# Antibody Fv designs against a DUF1508 domain-containing protein from Actinoplanes

Target sequence: MAERIIGAMRTADGYWRVEVVKEGRGQWFRVWHGATVVHDRAGISTVQRILGDTFDTLQPVEIESGAA

Starting Fv, numbered sequentially along each chain: VH: EVQLQQSGPELVKPGASVKISCKASGYDFTDYPLHWVKQSHGKSLEWVGYTNPYSGSTGYNQKFKSKATLTLDNSSRTAYMELRSLTSEDSAVYYCVRMSFLFFLPSKSYWGQGTTLTVSS VL: DIKMTQSPSSMYASLGERVTITCKASQGIYNWLSWFQQKPGKSPKTLIYRASNLLDGVPSRFSGSGSGQDYSLTISSLEYEDMGIYYCLQVNNFRATFGAGTKLELK

Backbone model:
């Protein structure tokens, strides 16, 4: 049951961070604001709902490991 | 199974407009943006733009901003691309694509079967 | 928008030969690059995502590498079925850019 962060994104305004999490054969999104996980194990519809108008501004960032 | 079914081939005269459709099935239509891609001479791929059925937002490649209009009908799960003021340079195969990148790794991209547009006098 | 420079534009290669195709982005793209294959008469299909990860069902002779602005697709030993056109693609803010394509033909 080892999860891996296989991608990370931020909205252009910097408010939201979204991680792509893989565990076994499953994958989902983890939505962060600052240090707070706002939603875990999210599907894409949930990510779109939370981010609202900023969803289309998502852009890739480096996965935060040892740097955050 | 995810399918993107495009409207059939078009033969049109210069100066006319055409509207190409892309009907989606096999997934929640609002979960994924749809993109349009032009393929010229059986090789050159150019991104035309996207529509997001969830928000209704649309983005264009600057090259196509005055040429293409992208719209949606969520109730029929259909995306549309209208091309206007057609010239022979618009002759190409046009694809609608549900691209699988950044947000949905490692899923594959799904391409429509293509719509051949021929503009001739 | 980000420009993608793909090379070569075409090539001939023999069965069993090692083939390498490159793409250079106009700015760093954080490995958010995909490789596609289009066989004659078919729509393109994804081979590799996030620079180096093979999609399930893609033969292991395909590999991807690179970082920053410079990326490569390698076929370790060319097979008959690998003929077609290969493209790189990057997407940022839902805005996409394809490489110009590489037509790969068997001798």
């Amino acid at each position: 049951m080892a999860e891996r962060i296989i991608g990370a994104m931020r909205t252009a305004d910097g408010y939201w961070r979204v991680e792509v999490v893989k565990e076994g054969r499953g994958q989902w999104f983890r939505v962060w604001h600052g240090a707070t996980v706002v939603h875990d194990r999210a599907g894409i519809s949930t990510v779109q709902r939370i981010l609202g108008d900023t969803f289309d501004t998502l852009q890739p960032v480096e996965i935060e490991s040892g740097a955050a | 199974e995810v399918q993107l079914q495009q409207s059939g081939p078009e033969l049109v005269k210069p100066g006319a407009s055409v509207k190409i459709s892309c009907k989606a099935s096999g997934y929640d239509f609002t979960d994924y943006p749809l993109h349009w891609v032009k393929q010229s001479h059986g090789k050159s791929l150019e991104w035309v733009g996207y529509t997001n059925p969830y928000s209704g937002s649309t983005g264009y490649n600057q090259k196509f901003k005055s040429k293409a209009t992208l719209t949606l009908d969520n109730s029929s799960r259909t995306a549309y691309m209208e091309l206007r003021s057609l010239t022979s340079e618009d002759s190409a195969v046009y694809y609608c694509v549900r691209m699988s990148f950044l947000f949905f790794l490692p899923s594959k991209s799904y391409w429509g079967q293509g719509t051949t547009l021929t503009v001739s006098s | 928008d980000i420009k993608m420079t793909q090379s070569p534009s075409s090539m001939y290669a023999s069965l069993g030969e090692r083939v390498t195709i490159t793409c250079k982005a106009s700015q760093g793209i954080y490995n958010w690059l995909s490789w596609f294959q289009q066989k004659p008469g078919k729509s393109p299909k994804t081979l590799i995502y996030r620079a180096s990860n093979l999609l399930d069902g893609v033969p292991s002779r395909f590999s991807g590498s690179g970082s920053g602005q410079d990326y490569s697709l390698t076929i370790s030993s060319l097979e008959y079925e690998d003929m077609g056109i290969y493209y790189c693609l990057q997407v940022n803010n839902f805005r996409a850019t394809f490489g110009a394509g590489t037509k790969l033909e068997l001798k």

None of these binders has been made or tested; all structures and binding effects are predictions.

## Trial 1: heavy D31→S / heavy Y54→D / light Y30→F

In the starting design, heavy D31 touches target I44 and hydrogen-bonds through its backbone to Q48. Heavy Y54 lies against target Q48 and R49, and light Y30 against target P60 and E62. The variant is predicted to bind worse, so the start remains the incumbent. It cannot be placed reliably on the target, which leaves the cause unclear.

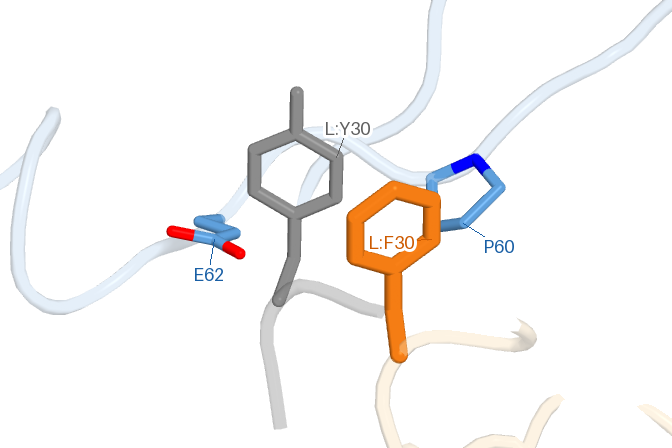
Light Y30→F beside target P60 and E62, with the old side chain gray, the new one orange and target residues blue. Only one of the repeated predictions is pictured each time, with dashes for its possible hydrogen bonds; the text follows the consensus of the predictions, so the two can differ.

## Trial 2: heavy N52→Q / heavy Y54→F / light Y30→R

Heavy N52 hydrogen-bonds to target Q48 and D56, while the two tyrosines cover target Q48/R49 and P60/E62, respectively. Together the changes are predicted to be damaging and are dropped. The pose is uncertain, although a longer amide might disturb the hydrogen bonds at heavy 52.

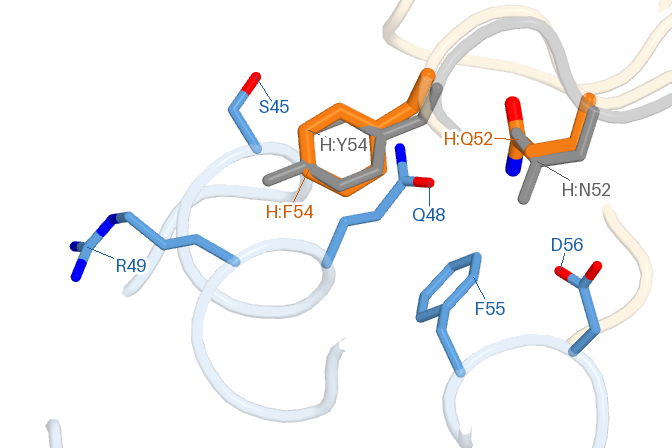
Heavy Y54→F / N52→Q, overlaid on the earlier pose, near target Q48, R49 and D56.

## Trial 3: heavy Y50→M / heavy L105→I / light N93→D

Heavy Y50 rests against target D56 and hydrogen-bonds to it. Heavy L105 grazes target V20 and Q27, and light N93 touches target T57. Weaker binding is predicted, and the incumbent stays. No dependable pose emerges, but losing a hydrogen-bond donor and adding an acid near target D56 could both be unfavorable.

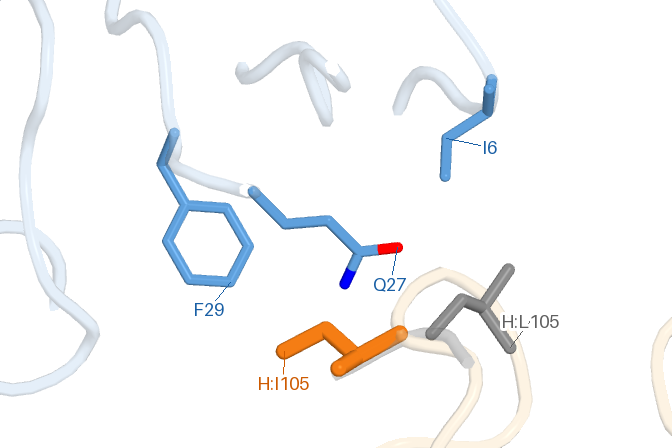
Heavy L105→I with target I6, Q27 and F29.

## Trial 4: heavy Y54→S / light Y30→S / light F94→L

Three aromatic residues shrink: heavy Y54 at target Q48 and R49, light Y30 at target P60 and E62, and light F94 at target F55 and D56. This variant is predicted to bind more weakly and is set aside. Its placement is unresolved, so lost aromatic surface is only a plausible explanation.

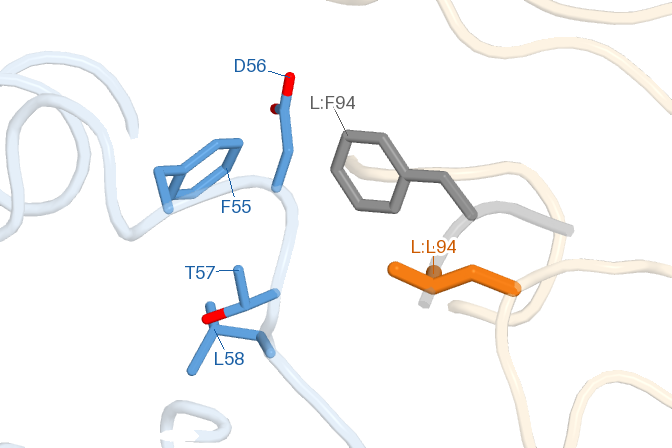
Light F94→L, overlaid on the earlier pose, near target F55 and D56.

## Trial 5: light N93→R

Light N93, in CDR-L3, touches only target T57. The change is predicted to be advantageous, and the variant becomes the incumbent. Arginine keeps that contact, reaches target Q59 and forms a backbone-to-backbone hydrogen bond with target L58. Its long side chain probably helps seat CDR-L3 along this stretch of the target, and no salt bridge appears.

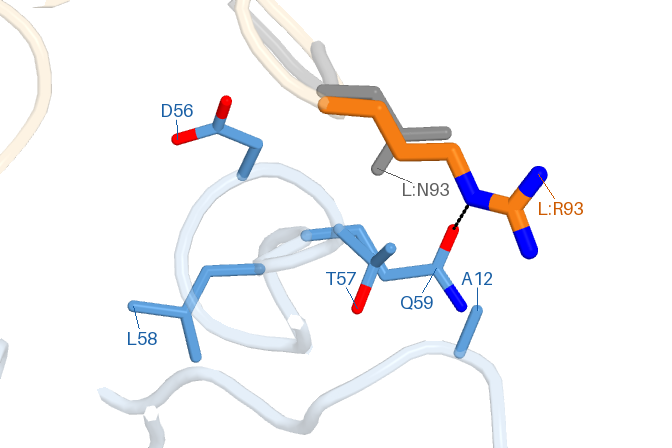
Light N93→R beside target T57, L58 and Q59.

## Trial 6: heavy Y54→R / heavy L102→M / light R93→P

In the incumbent, heavy Y54 contacts target Q48, heavy L102 contacts target M9, and light R93 runs along target T57 to Q59. The combination is predicted to bind much worse and is discarded. The pose is unreliable. Proline lacks both arginine's reach and a backbone NH, which may matter where the two backbones pair.

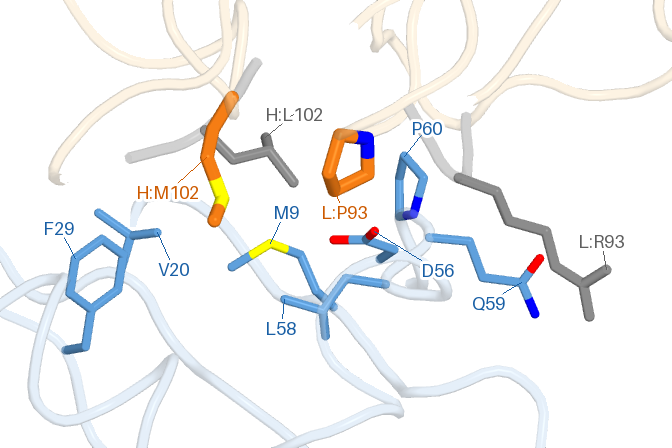
Light R93→P / heavy L102→M, overlaid on the earlier pose, near target M9, L58 and Q59.

## Trial 7: heavy L102→Y / light R93→I

Heavy L102 meets target M9, and light R93 meets target T57, L58 and Q59. Binding is predicted to be weaker, so both original residues stay. With no trustworthy pose, the loss of arginine is a reasonable suspect, but its effect cannot be separated from the tyrosine's.

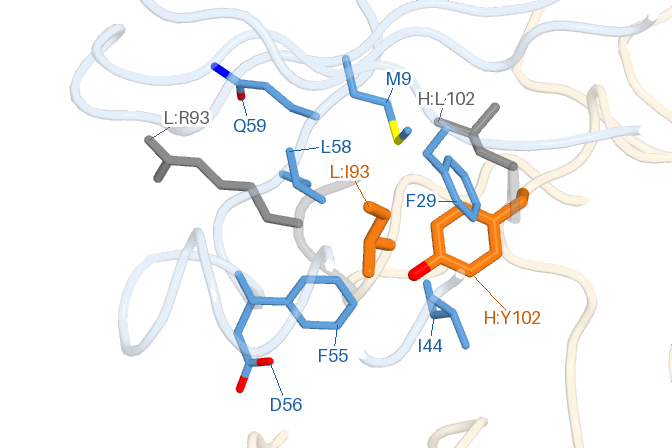
Light R93→I / heavy L102→Y, overlaid on the earlier pose, near target M9, L58 and Q59.

## Trial 8: heavy Y50→W / light N92→D

Heavy Y50 hydrogen-bonds to target D56, while light N92 only brushes target L58, Q59 and P60. The pair is predicted to be severely damaging and is not kept. The model settles on no clear arrangement. Tryptophan may be too bulky here, or aspartate may suit this acidic part of the target poorly.

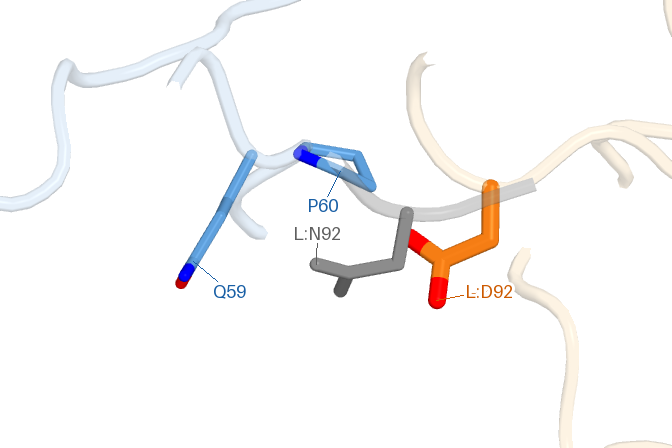
Light N92→D near target Q59 and P60.

## Trial 9: heavy Y54→T

Heavy Y54, in CDR-H2, leans on Q48 in a target helix. The variant is predicted to bind worse, leaving the incumbent in place. Threonine makes no lasting target contact. The backbone hydrogen bond from heavy T30 to target Q48 also goes, as does the contact of light W32 with target G7. The tyrosine ring therefore seems to help steady the wider interface.

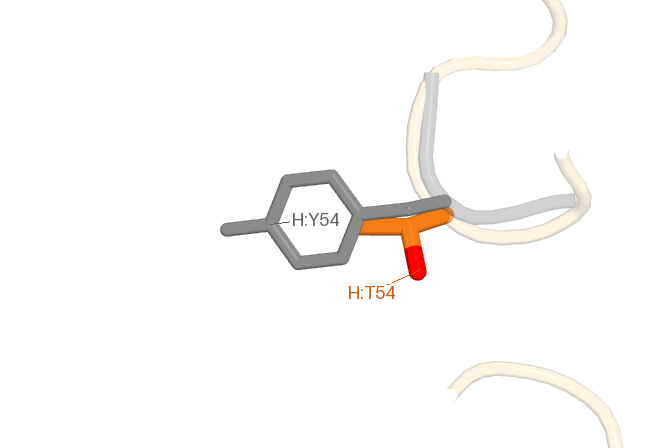
Heavy Y54→T, with the old binder overlaid on the new pose and no target residue close enough to draw.

## Trial 10: heavy S57→K / F104→Y / L105→E

Heavy S57 hydrogen-bonds to target D56. In CDR-H3, F104 sits against target F29 and I44, and L105 against target Q27. The result is predicted to bind more tightly, and all three changes enter the incumbent.

Heavy K57 hydrogen-bonds to the backbone of target D53, heavy Y104 only skims target Q27 and F29, and heavy E105 touches target I6. A positive charge near target D53 and D56 may help, though no change is isolated.

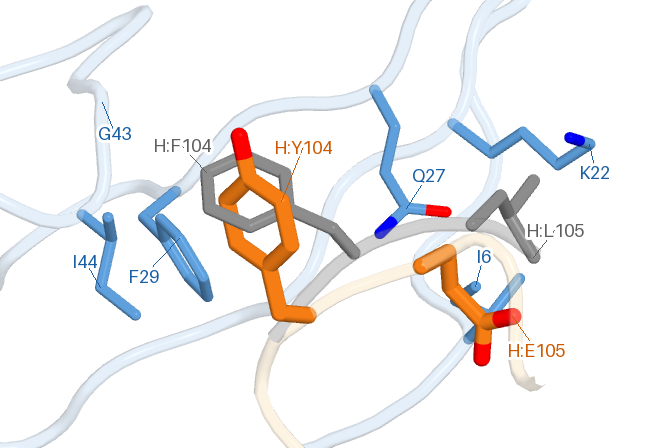
Heavy F104→Y / L105→E near target I6, Q27 and F29.

## Trial 11: heavy L102→F / light W32→L

Heavy L102 touches target M9, and light W32 touches target P60. Better binding is predicted, and both changes are carried forward. Heavy F102 spans target M9, L58, Q59 and P60, while light L32 retains the P60 contact. Neighboring heavy F103 gains target I6 and P60. The larger ring at 102 probably covers this mostly nonpolar patch more fully, perhaps using room freed by the leucine.

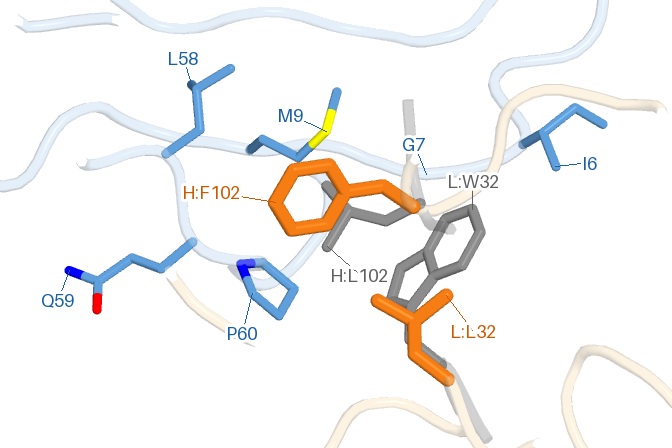
Heavy L102→F / light W32→L among target M9, L58, Q59 and P60.

## Trial 12: heavy T30→E

Heavy T30 hydrogen-bonds to target Q48 through its backbone. The change is predicted to be tolerated, with binding about the same, and the incumbent keeps threonine. Glutamate preserves the bond, as might be expected of a main-chain contact. Elsewhere, light R93 loses a hydrogen bond to target Q59 without evident cost.

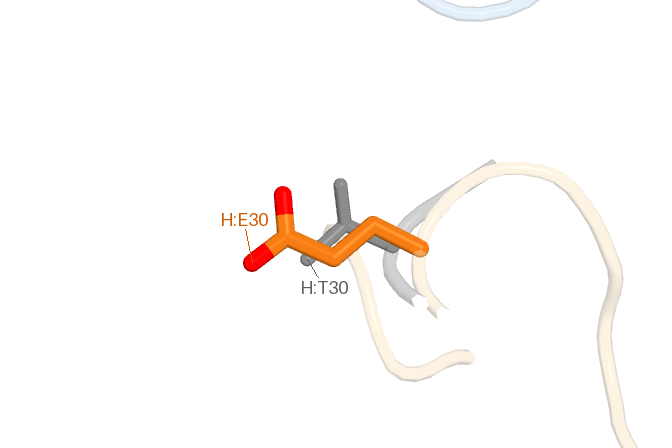
Heavy T30→E, with no target residue close enough to draw.

## Trial 13: heavy F103→M / heavy Y104→L / light R93→F

Heavy F103 covers target I6, G7, M9, V20 and P60. Heavy Y104 now lies against target Q27, F29 and I44, and light R93 binds along target T57 to Q59. These changes are predicted to be damaging, and none is retained.

Heavy M103 keeps only target G7, and heavy L104 loses target I44. Light F93 turns to target M9, F55 and L58, without arginine's hydrogen bonds. Heavy Y32 and F101 also lose target I44 and F29, respectively. The new contacts apparently fail to offset these losses.

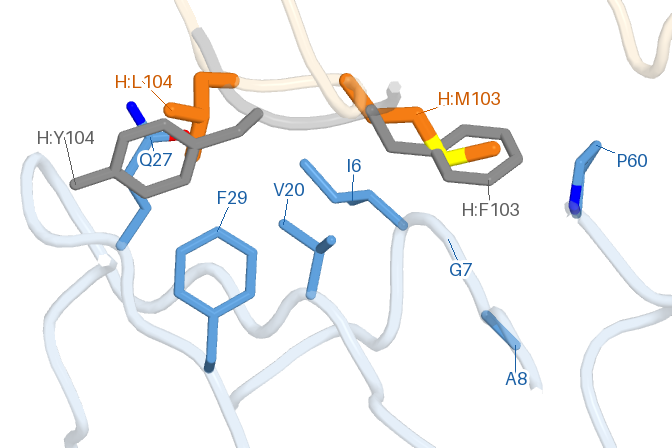
Heavy F103→M / Y104→L near target I6, G7, Q27 and F29.

## Trial 14: heavy Y54→R / heavy F103→E / light R93→I

Heavy Y54 contacts target Q48 and R49, heavy F103 the nonpolar patch around target M9, and light R93 target T57 to Q59. The variant is predicted to bind far more weakly and is dropped.

Heavy R54 still touches target Q48 but brings its positive charge close to target R49. Heavy E103 has no stable contact, and light I93 merely grazes target F55 and L58. Repulsion, an acid replacing a nonpolar ring and lost hydrogen bonds may all contribute.

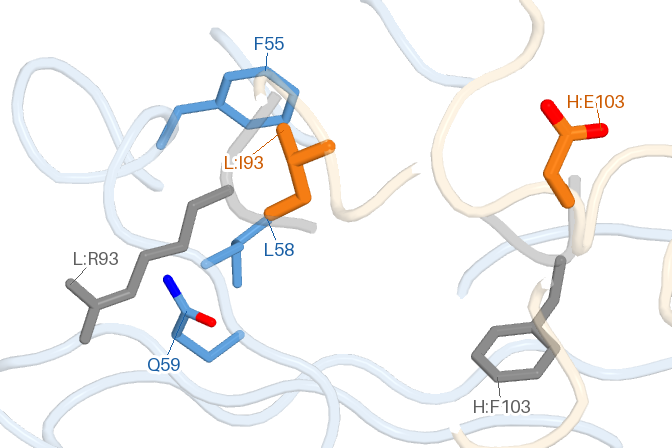
Light R93→I / heavy F103→E, with the old binder overlaid on the new pose, near target F55, L58 and Q59.

## Trial 15: heavy P33→L / heavy F103→P / light L32→W

Heavy P33 has no persistent target contact, heavy F103 covers the patch around target M9, and light L32 touches target P60. The set is predicted to be advantageous and forms the new incumbent.

Neither heavy L33 nor heavy P103 holds a target contact, while the restored light W32 touches target M9 and P60. Heavy K57 gains a salt bridge to target D56, and heavy F101 gains target I44 and Q48. Heavy T30 and Y50 lose their hydrogen bonds, and heavy Y32 leaves target I44. Proline may reshape CDR-H3 so that neighboring rings take over, but the three changes share the credit.

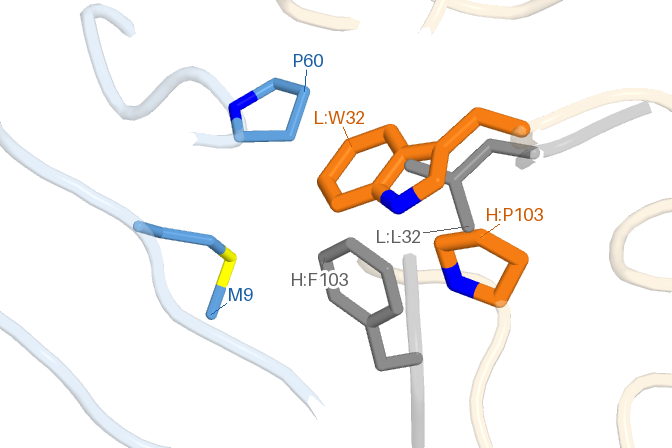
Heavy F103→P / light L32→W, with the old binder overlaid on the new pose, near target M9 and P60.

## Trial 16: heavy Y54→V / heavy Y104→F / light Y30→P

Heavy Y54 now meets target S45 and Q48, heavy Y104 target I6, G7 and V20, and light Y30 target P60. Worse binding is predicted, so the incumbent stands. All three replacements keep those partners, and heavy F104 adds target M9. However, heavy D31 loses target I44 and heavy F101 loses target Q48, suggesting a looser fit against that helix.

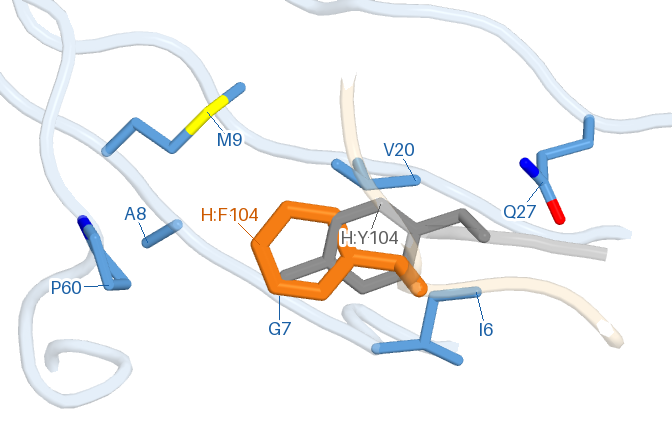
Heavy Y104→F near target I6, G7, M9 and V20.

## The resulting design

The best design comes from trial 15. It has a confidently modelled interface and is predicted to bind far better than the start. It carries heavy P33→L / S57→K / L102→F / F103→P / F104→Y / L105→E and light N93→R.

Final sequence: VH: EVQLQQSGPELVKPGASVKISCKASGYDFTDYLLHWVKQSHGKSLEWVGYTNPYSGKTGYNQKFKSKATLTLDNSSRTAYMELRSLTSEDSAVYYCVRMSFFPYEPSKSYWGQGTTLTVSS VL: DIKMTQSPSSMYASLGERVTITCKASQGIYNWLSWFQQKPGKSPKTLIYRASNLLDGVPSRFSGSGSGQDYSLTISSLEYEDMGIYYCLQVNRFRATFGAGTKLELK

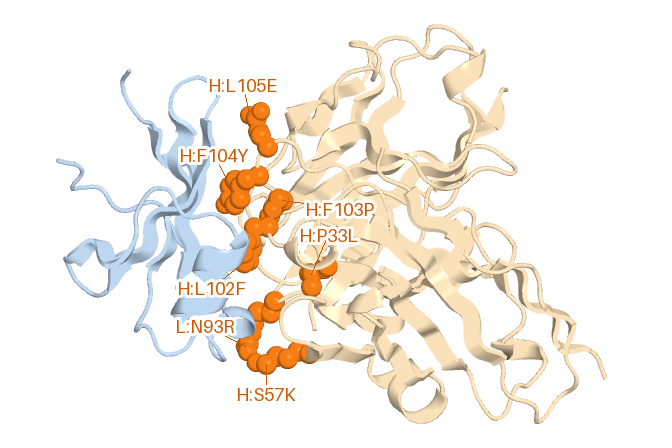
The final complex, with the target pale blue, the binder pale orange and side chains that differ from the start as orange spheres.

## What this target wants from a binder

The predictions favor aromatic CDR-H3 residues on the target's nonpolar surface. Heavy F101 meets target I44, Q48 and F55, heavy F102 covers target M9, F29, I44, F55 and L58, and heavy Y104 takes target I6, G7 and V20. Heavy 103 need not touch the target when it is proline in this setting.

Around that core, the models favor heavy Y54 and the N52 amide at target Q48, and a positive heavy K57 bridging target D53 and D56. In the light chain, R93 lies along target T57 and Q59, N92 hydrogen-bonds to Q59, Y30 and W32 flank target P60, and F94 covers target F55 and D56.

Single changes give the clearest support for light R93 and heavy Y54, and every variant replacing either is predicted to bind worse. On weaker evidence from combined changes, the predictions disfavor positive charge beside target R49, acids at light 92, light 93 or heavy 103, and replacing heavy Y50.